# Changing a minibinder against an HTH LytTR-type domain-containing protein

The target is an HTH LytTR-type domain-containing protein from Companilactobacillus, or possibly one domain of it: MSLISFKDVTKQVENQSVFTNFSLDIAEHQQIGLKLMHSETDMFFSLLEEKTLPSSGSIQNNTQNISIKRYNDGIYQKMTVKSYLEFFNHLTSNRQDIKQLAPDFSLGDNLTMKTDALTIDQIERLHLFRIYLTAPDLVFLESPLRDLSNDGIKFYFKALEVVRQKSTVVVISSFMEELLQLSSTIYQSVDHKLEKVSLETGQDSLKPQNIFRLSSHLDDKTIFFSPNEIDFIESINGVSNFSVNSEYFPSSLTMEELEKKLVHFGFFRCHRSYLVNLQRISELISYSKNSYTLILKNSQETLPLSRAKLDQLKDLLQ

The starting design is a 65-residue minibinder: MSEKDKKKIERLLEELAEAEDEEELKKVIDELAKYRGNEEVLEAIKEQGLEDSEYVREKFMPGRR

Modelled complex:
């Protein structure tokens, strides 16, 4: 059953295209991921909320209700977790037992706490819990894993599966790794047009969890890294090196091979000799109009940014 | 918008952020619903994480499901 259908939607603002012939059908029980830049995401939500109309094309909404959870949505801070959740419980029928449900969201021990005492990991699960209580037809989650700890991500997956029992969930992110973990079908915006993502295997659908490892051969052992463990990759004397917690691990793959493999995992070729993990960037510094430097989180390491790559990077980081 | 309405909305948004129980919160929401066409009011409801509740939707969007 189609929940919402975009048919050749074009949106222009001040003669600049945001979407061009954007077509998408979201059906019940699909696990769709949308790779959109921040400005595209804002416009997508504005169209869904009917704050603006498409310049051409049509949007057919067959849902009773839609919930949109933005990356930075707040929670009410002056109540206990239970009192906040009770505000979302149904008024007349189908009231749900919050104490019984709370373990499914890994919040069973938190119901008497004030919401402002929760960790970021717990806040994001609380948003899933409130959404579950309202049981919308369709849910959009913007960048849901961005600020979560590794343990928080594990608990988030559990809670998300509970939400999916009642609602169709679409994930929106500018980072492919996030979409690969949460979606089975991924579309991306390329030159303002929506395209389905196909991996090198030729498959049209992806598993929600995709295990991908990079290897480094050192002395008498092989070390395996997931993409999210790597801070950046540097070519030194023709050898690609993974930088992980300020230590270097050589790769047998070229920078070009690594770029191709990692393009969907949030890596960006910021310089001919560097691939940076976008989640590791804390600052972009302009020393002059043609000299740009990236500063990484925690390590304070600096990477060059080629002038030609500046606009692409800004779109990815928002 | 009149200056009187602007001042009243500002006061109500402060009360919205400070309500400590469900009855207090509902009273503030009822008053804010009189200004449901105002973007500042709608954004404040969203920022407080209240938009999806059935109570808010009934008050702000009568006739929606």
């Amino acid at each position: 059953m189609s929940l919402i259908s975009f048919k050749d939607v074009t949106k222009q603002v001040e003669n600049q295209s945001v979407f061009t012939n954007f077509s998408l059908d979201i059906a019940e029980h699909q696990q769709i991921g949308l790779k959109l830049m921040h400005s595209e995401t804002d416009m997508f939500f504005s169209l869904l909320e009917e704050k603006t109309l498409p310049s051409s094309g049509s949007i057919q909404n067959n849902t009773q209700n839609i919930s949109i959870k933005r990356y930075n949505d707040g929670i009410y801070q002056k109540m206990t977790v239970k009192s906040y959740l009770e505000f979302f419980n149904h008024l007349t029928s189908n009231r749900q037992d919050i104490k019984q449900l709370a373990p499914d969201f890994s919040l069973g021990d938190n119901l008497t706490m004030k919401t402002d005492a929760l960790t970021i990991d717990q806040i994001e699960r609380l948003h899933l819990f409130r959404i579950y209580l309202t049981a919308p037809d369709l849910v959009f989650l913007e960048s849901p894993l961005r600020d979560l700890s590794n343990d928080g991500i594990k608990f988030y997956f559990k809670a998300l599966e509970v939400v999916r029992q009642k609602s169709t969930v679409v994930v929106i992110s500018s980072f492919m790794e996030e979409l690969l973990q949460l979606s089975s079908t991924i579309y991306q915006s390329v030159d303002h047009k929506l395209e389905k993502v196909s991996l090198e295997t030729g498959q049209d659908s992806l598993k929600p969890q995709n295990i991908f490892r990079l290897s480094s051969h050192l002395d008498d052992k092989t070390i395996f890294f997931s993409p999210n463990e790597i801070d950046f990759i540097e070519s030194i004397n023709g050898v690609s090196n993974f930088s992980v917690n300020s230590e270097y691990f050589p790769s047998s793959l070229t920078m070009e091979e690594l770029e191709k493999k990692l393009v969907h995992f949030g890596f960006f070729r910021c310089h001919r000799s560097y691939l940076v993990n976008l989640q590791r960037i804390s600052e972009l510094i302009s020393y002059s109009k043609n000299s740009y430097t990236l500063i990484l989180k925690n390590s304070q390491e600096t990477l060059p940014l080629s002038r030609a790559k500046l606009d692409q990077l800004k779109d990815l980081l928002q | 918008m009149s200056e009187k309405d602007k001042k009243k909305i500002e006061r109500l948004l402060e009360e919205l952020a400070e309500a400590e129980d469900e009855e207090e919160l509902k009273k503030v929401i009822d008053e804010l619903a009189k200004y449901r066409g105002n973007e500042e009011v709608l954004e404040a409801i969203k920022e407080q994480g209240l938009e999806d509740s059935e109570y808010v939707r009934e008050k702000f969007m009568p006739g929606r499901r």

The site combines the target's aromatic Y76, F87 and F88 with hydrophobic M79 and L91, polar S67 and Q77, and charged residues including E49, K51, R70, D73 and R130. The binder meets it with its helices and the loops between them.

All structures and shifts in binding here are computed, not measured. Each round changes the best binder so far, called the reference, and is compared with it.

## Round 1: Q to L at position 48, D to E at position 52

Q: What happens with leucine at 48 and a longer acid at 52?

A: The pair is expected to hurt. In binder helix 3, L48 still lies against target Y76 but loses the backbone hydrogen bond to it. In the following loop, E52 keeps the links to target S67 and R130 and adds a hydrogen bond to the I68 backbone. Neither change can be blamed separately.

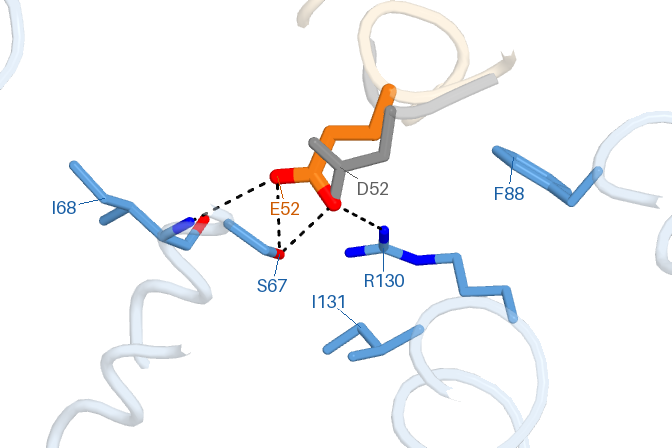
D to E at position 52 near target S67, I68 and R130, with the old side chain gray, the new one orange and target residues blue. These views use one predicted model apiece and draw its polar contacts as dashes; only those that persist from model to model count as bonds in the text.

## Round 2: A to K at position 17

Q: Does lysine in place of this helix 1 alanine matter?

A: Computed binding stays about level. Either side chain only grazes target Y76 and K78, and the change is not kept.

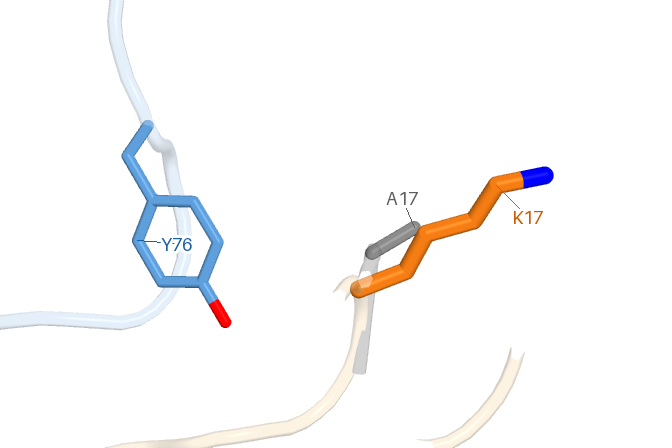
A to K at position 17, with target Y76.

## Round 3: V to F at position 56

Q: How does an aromatic ring fare at 56, in helix 4?

A: There is little predicted difference. Valine rests against target F87, whereas phenylalanine finds no lasting partner. Contacts elsewhere both form and break, perhaps offsetting one another. Valine stays.

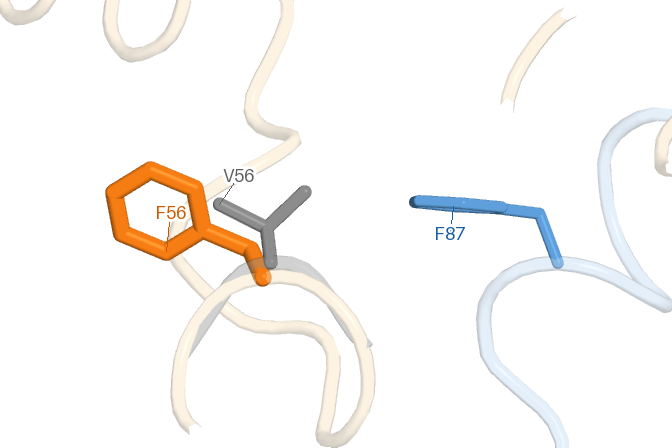
V to F at position 56, with target F87.

## Round 4: K to R at position 46

Q: What comes of exchanging one positive side chain for another in helix 3?

A: The result is a predicted gain. Lysine forms a salt bridge with target E49 but sits near the target's positive K51 and R70. Arginine pairs with target D73 instead and lies against R70, without the close approach to K51. Its broad, flat charged group may suit this mixed patch despite R70's like charge. R46 is carried forward in the new reference.

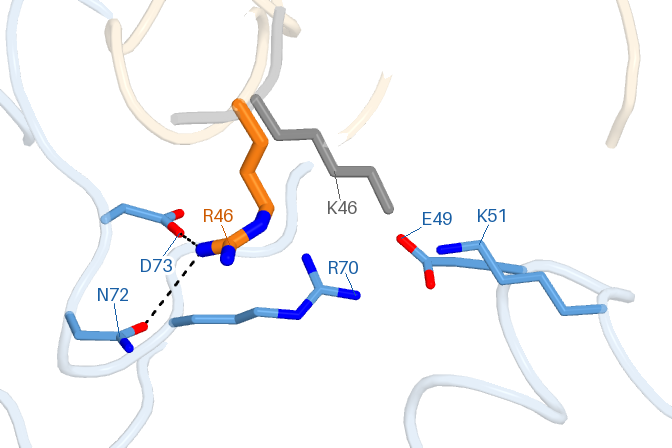
K to R at position 46, with target E49, K51, R70 and D73.

## Round 5: D to T at position 21

Q: What if the loop before helix 2 trades this acid for threonine?

A: Predicted binding hardly moves. Both residues merely brush target M79, suggesting a peripheral position, although binder L25 loses its own contact with M79. The reference stands.

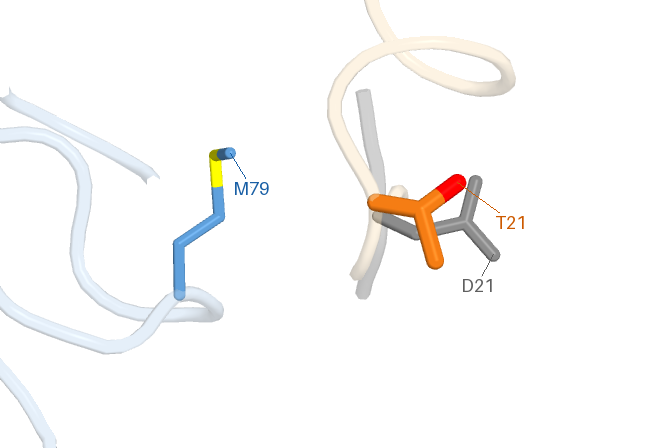
D to T at position 21, with target M79.

## Round 6: D to K at position 52, E to F at position 54

Q: What follows when these acids become lysine and phenylalanine?

A: Computed binding goes down sharply. Binder D52 hydrogen-bonds to target S67 and pairs with R130. Lysine reaches target D73 but puts a positive charge beside R130. In helix 4, residue 54 moves from target L91 to H90. Charge repulsion is a plausible cause, though the two changes are not separated.

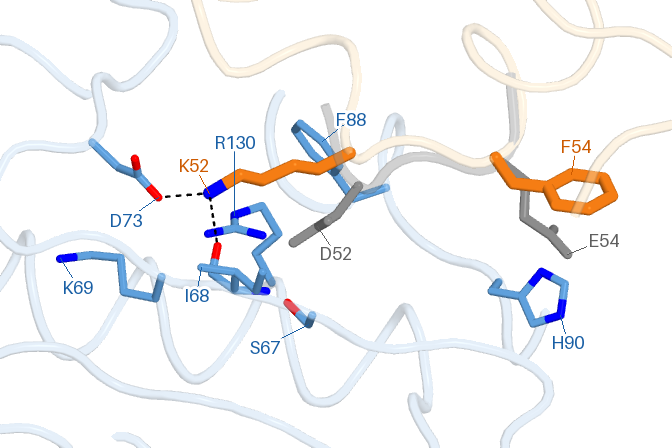
D to K at position 52 and E to F at position 54, with target S67, D73, H90 and R130.

## Round 7: D to T at position 52, V to M at position 56

Q: How do threonine at 52 and methionine at 56 fare together?

A: They bring a large predicted loss. In the reference, D52 engages target S67 and R130, and V56 touches target F87. The variant cannot be placed reliably on the target, so there are no new contacts to explain the result.

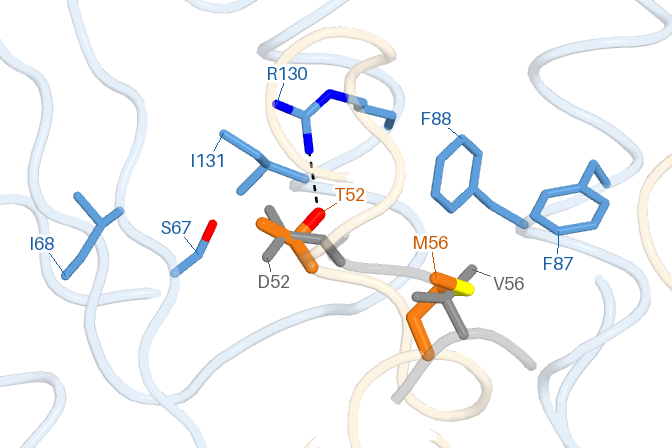
D to T at position 52 and V to M at position 56, with target S67, F87, F88 and R130.

## Round 8: L to F at position 25, Y to F at position 55

Q: What does phenylalanine do at both positions, in helices 2 and 4?

A: Computed binding goes down. Residue 25 still meets target Y76, M79 and F87, and residue 55 still meets F87. However, binder I29 and V56 lose touch with that ring, while binder L50 gains target Y84 and F88. The rearranged packing may fit less well, but each change's share is unknown.

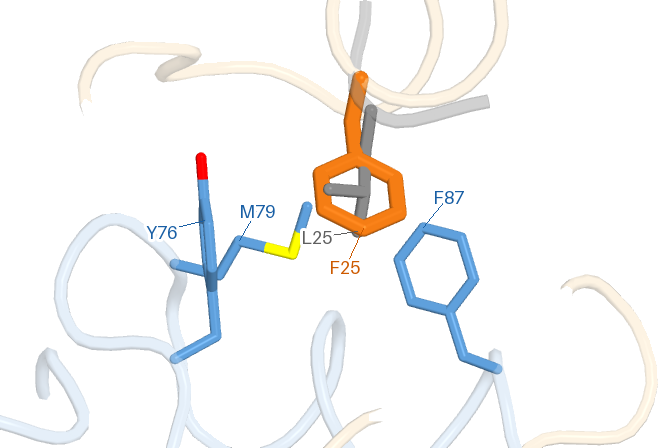
L to F at position 25, with target Y76, M79 and F87.

## Round 9: A to K at position 17, E to F at position 51

Q: What happens when lysine at 17 comes with phenylalanine in the loop after helix 3?

A: The combination is expected to help greatly. Binder K17 now settles against target Y76, which alanine only grazes. Binder E51 sits near the like-charged target E49, while F51 has no steady partner. Binder L16 and A19 shift their backbone hydrogen bonds from target Y76 to Q77 and K78, and binder E43 pairs with target K51.

Since K17 alone does little in round 2, relief of repulsion at 51 is a reasonable guess. That round uses a different reference, however, and F51 is never tried alone, so the credit belongs to the pair. Both join R46 in the new reference.

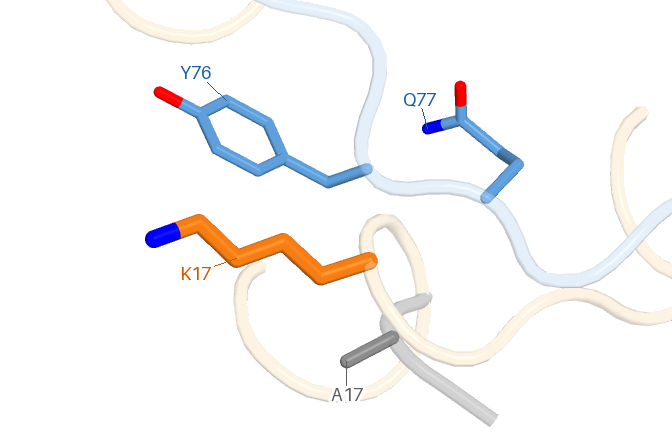
A to K at position 17, with target Y76 and Q77.

## Round 10: E to D at position 43

Q: Does the length of this helix 3 acid matter?

A: The prediction is essentially unchanged. Either acid forms a salt bridge with target K51. Binder E39 also pairs with K51 in the variant, possibly making up for the lost bridge between binder R46 and target D73. E43 stays.

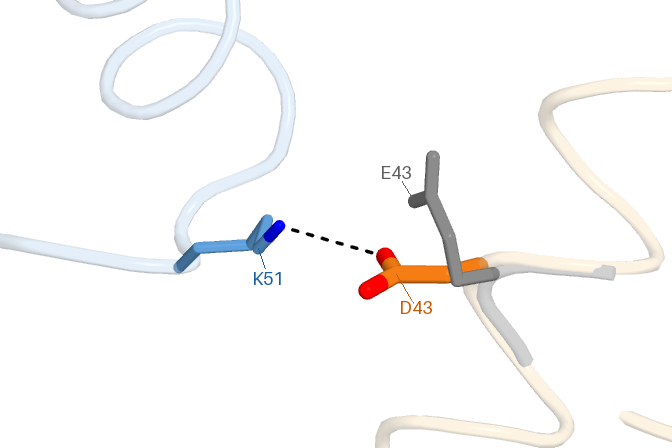
E to D at position 43, with target K51.

## Round 11: D to E at position 52

Q: What does glutamate at 52 do on its own?

A: It is expected to hurt badly. In this reference, aspartate nestles against target F88, R130 and T134, with a hydrogen bond to S67 and a salt bridge to R130. Glutamate keeps the other partners but loses R130, and binder R46 parts from target D73. The charge is the same, so the extra length probably fits poorly.

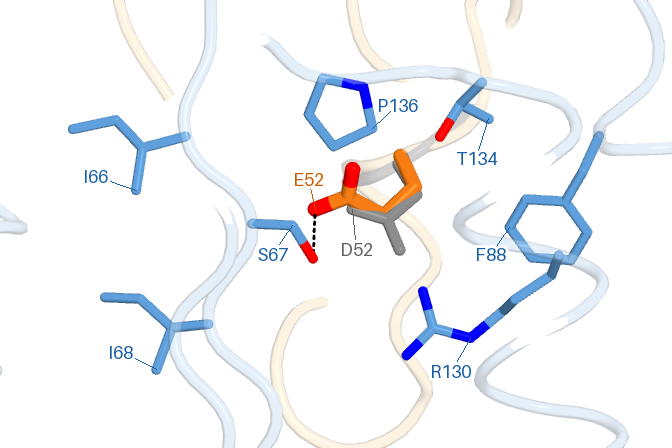
D to E at position 52, with target S67, F88, R130 and T134.

## Round 12: Y to F at position 55

Q: What is the effect of removing only this tyrosine's hydroxyl?

A: The predicted loss is large. Tyrosine lies against target F87 and L91, while phenylalanine keeps only L91. Farther away, binder L16, K17 and A19 lose their respective contacts with target Q77, Y76 and K78. The hydroxyl may help position the ring, but it shows no hydrogen bond to the target that would explain the drop.

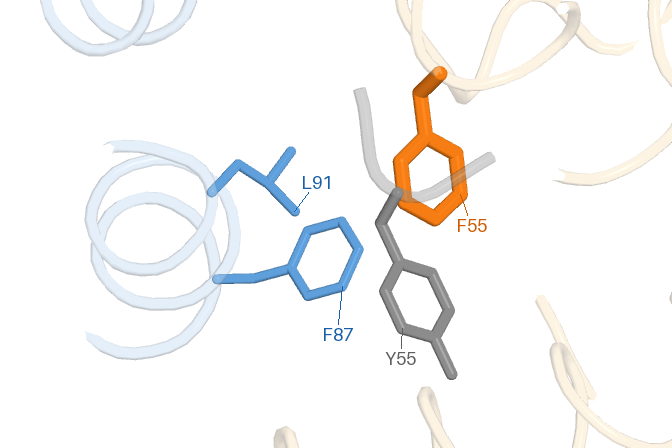
Y to F at position 55, with target F87 and L91 and the old binder laid onto the new pose.

## Round 13: E to H at position 54, R to M at position 57

Q: What if histidine and methionine replace these charged residues of helix 4?

A: Computed binding falls steeply. Residue 54 leaves target L91 and only skims N65, while residue 57 loses its faint contact with N65. The binder shifts, and its L16, K17 and A19 lose the same contacts as in round 12. Either change, or both, could be responsible.

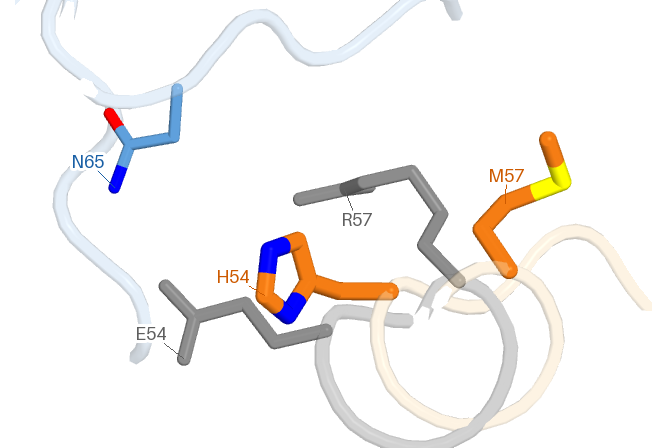
E to H at position 54 and R to M at position 57, with target N65 and the old binder superposed on the new pose.

## Round 14: E to K at position 18, D to E at position 52

Q: How does a charge reversal in helix 1 combine with glutamate at 52?

A: A large predicted loss follows. Residue 18 goes from grazing target K78 to having no stable contact, and its neighbours L16, K17 and A19 again lose their holds. Round 11 makes E52 the likely cause. Here it keeps the salt bridge to target R130, which suggests that the bridge alone is not enough.

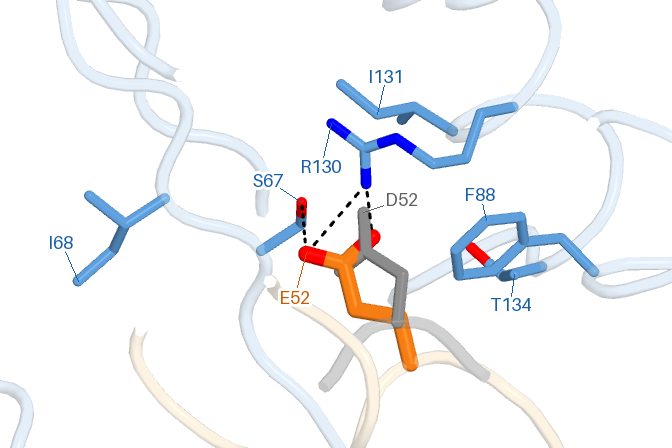
D to E at position 52, with target S67, F88, R130 and T134.

## Round 15: Q to E at position 48

Q: What happens when this helix 3 amide becomes an acid?

A: The change is expected to hurt. Both residues rest on target Y76 and hydrogen-bond to Q77, so the contacts do not explain it. A charge may simply be costlier to shield from water here than a neutral amide.

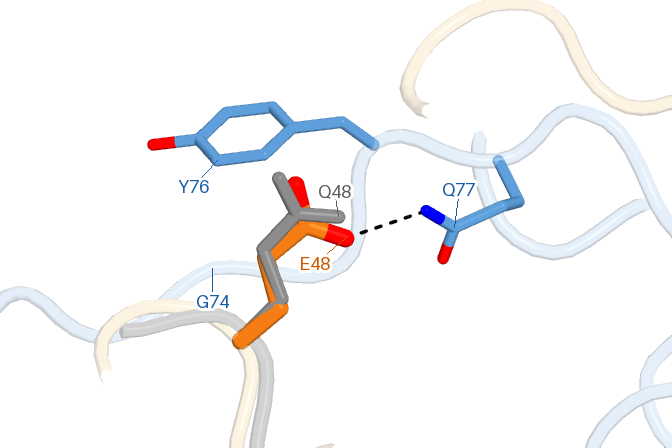
Q to E at position 48, with target G74, Y76 and Q77.

## Round 16: S to Q at position 53, E to R at position 58

Q: What comes of a longer loop residue at 53 and a reversed charge in helix 4?

A: Computed binding goes far down. Serine sits against target F87 and F88, whereas glutamine meets target I68 in a shifted pose. Residue 58 has no lasting target contact in either form. Crowding at 53 is plausible, though an indirect effect of R58 cannot be excluded.

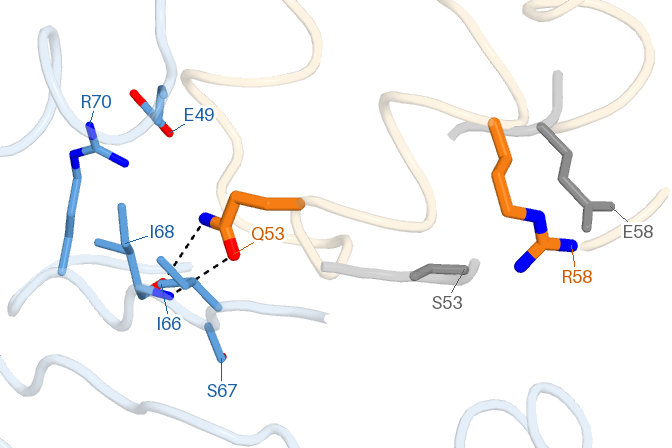
S to Q at position 53 and E to R at position 58, with target S67, I68 and R70 and the old binder overlaid on the new pose.

## Round 17: D to T at position 21, R to K at position 46

Q: What does threonine at 21 do alongside a return to lysine at 46?

A: Together they give a predicted loss. Residue 21 remains at the fringe of target M79 and S83. Residue 46 trades target D73 for E49 and again approaches the target's positive K51. Rounds 4 and 5 point to the loss of arginine as the likelier cause.

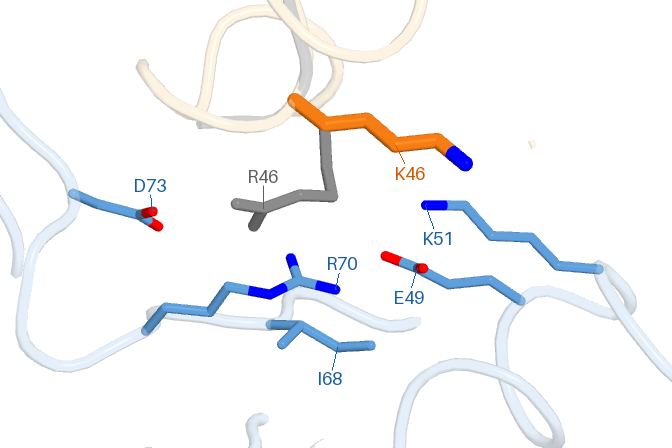
R to K at position 46, with target E49, K51, R70 and D73.

## The final design

The best design is the reference from round 9, a large predicted gain over the start. It carries A to K at position 17, K to R at position 46 and E to F at position 51, and its interface is modelled with confidence.

Its sequence is: MSEKDKKKIERLLEELKEAEDEEELKKVIDELAKYRGNEEVLEAIREQGLFDSEYVREKFMPGRR

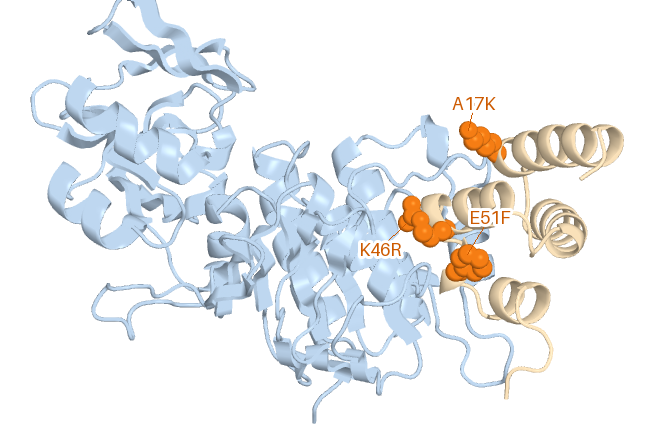
The whole final complex, with the target pale blue, the binder pale orange and side chains that differ from the start as orange spheres.

## What this target wants from a binder

The predictions favor aspartate at binder position 52, a short acid that meets target S67 and R130 while fitting against F88 and T134. Nearby they favor tyrosine at 55, on target F87 and L91. Binder L25, L50, S53 and E54 also cover this hydrophobic patch, though the case for leucine at 25, a small residue at 53 and glutamate at 54 rests on paired changes.

In helix 3, they favor arginine at 46, facing target D73, and neutral glutamine at 48, against target Y76 and Q77. Lysine at 17 and phenylalanine at 51 are favored as a pair, along with backbone hydrogen bonds from binder L16 and A19 to target Q77 and K78. Positions 21, 43 and 56 tolerate the single changes tried.

The predictions argue against lengthening or otherwise replacing D52, removing the hydroxyl of Y55, or placing an acid at 48, and more tentatively against leaving an acid at 51 beside target E49.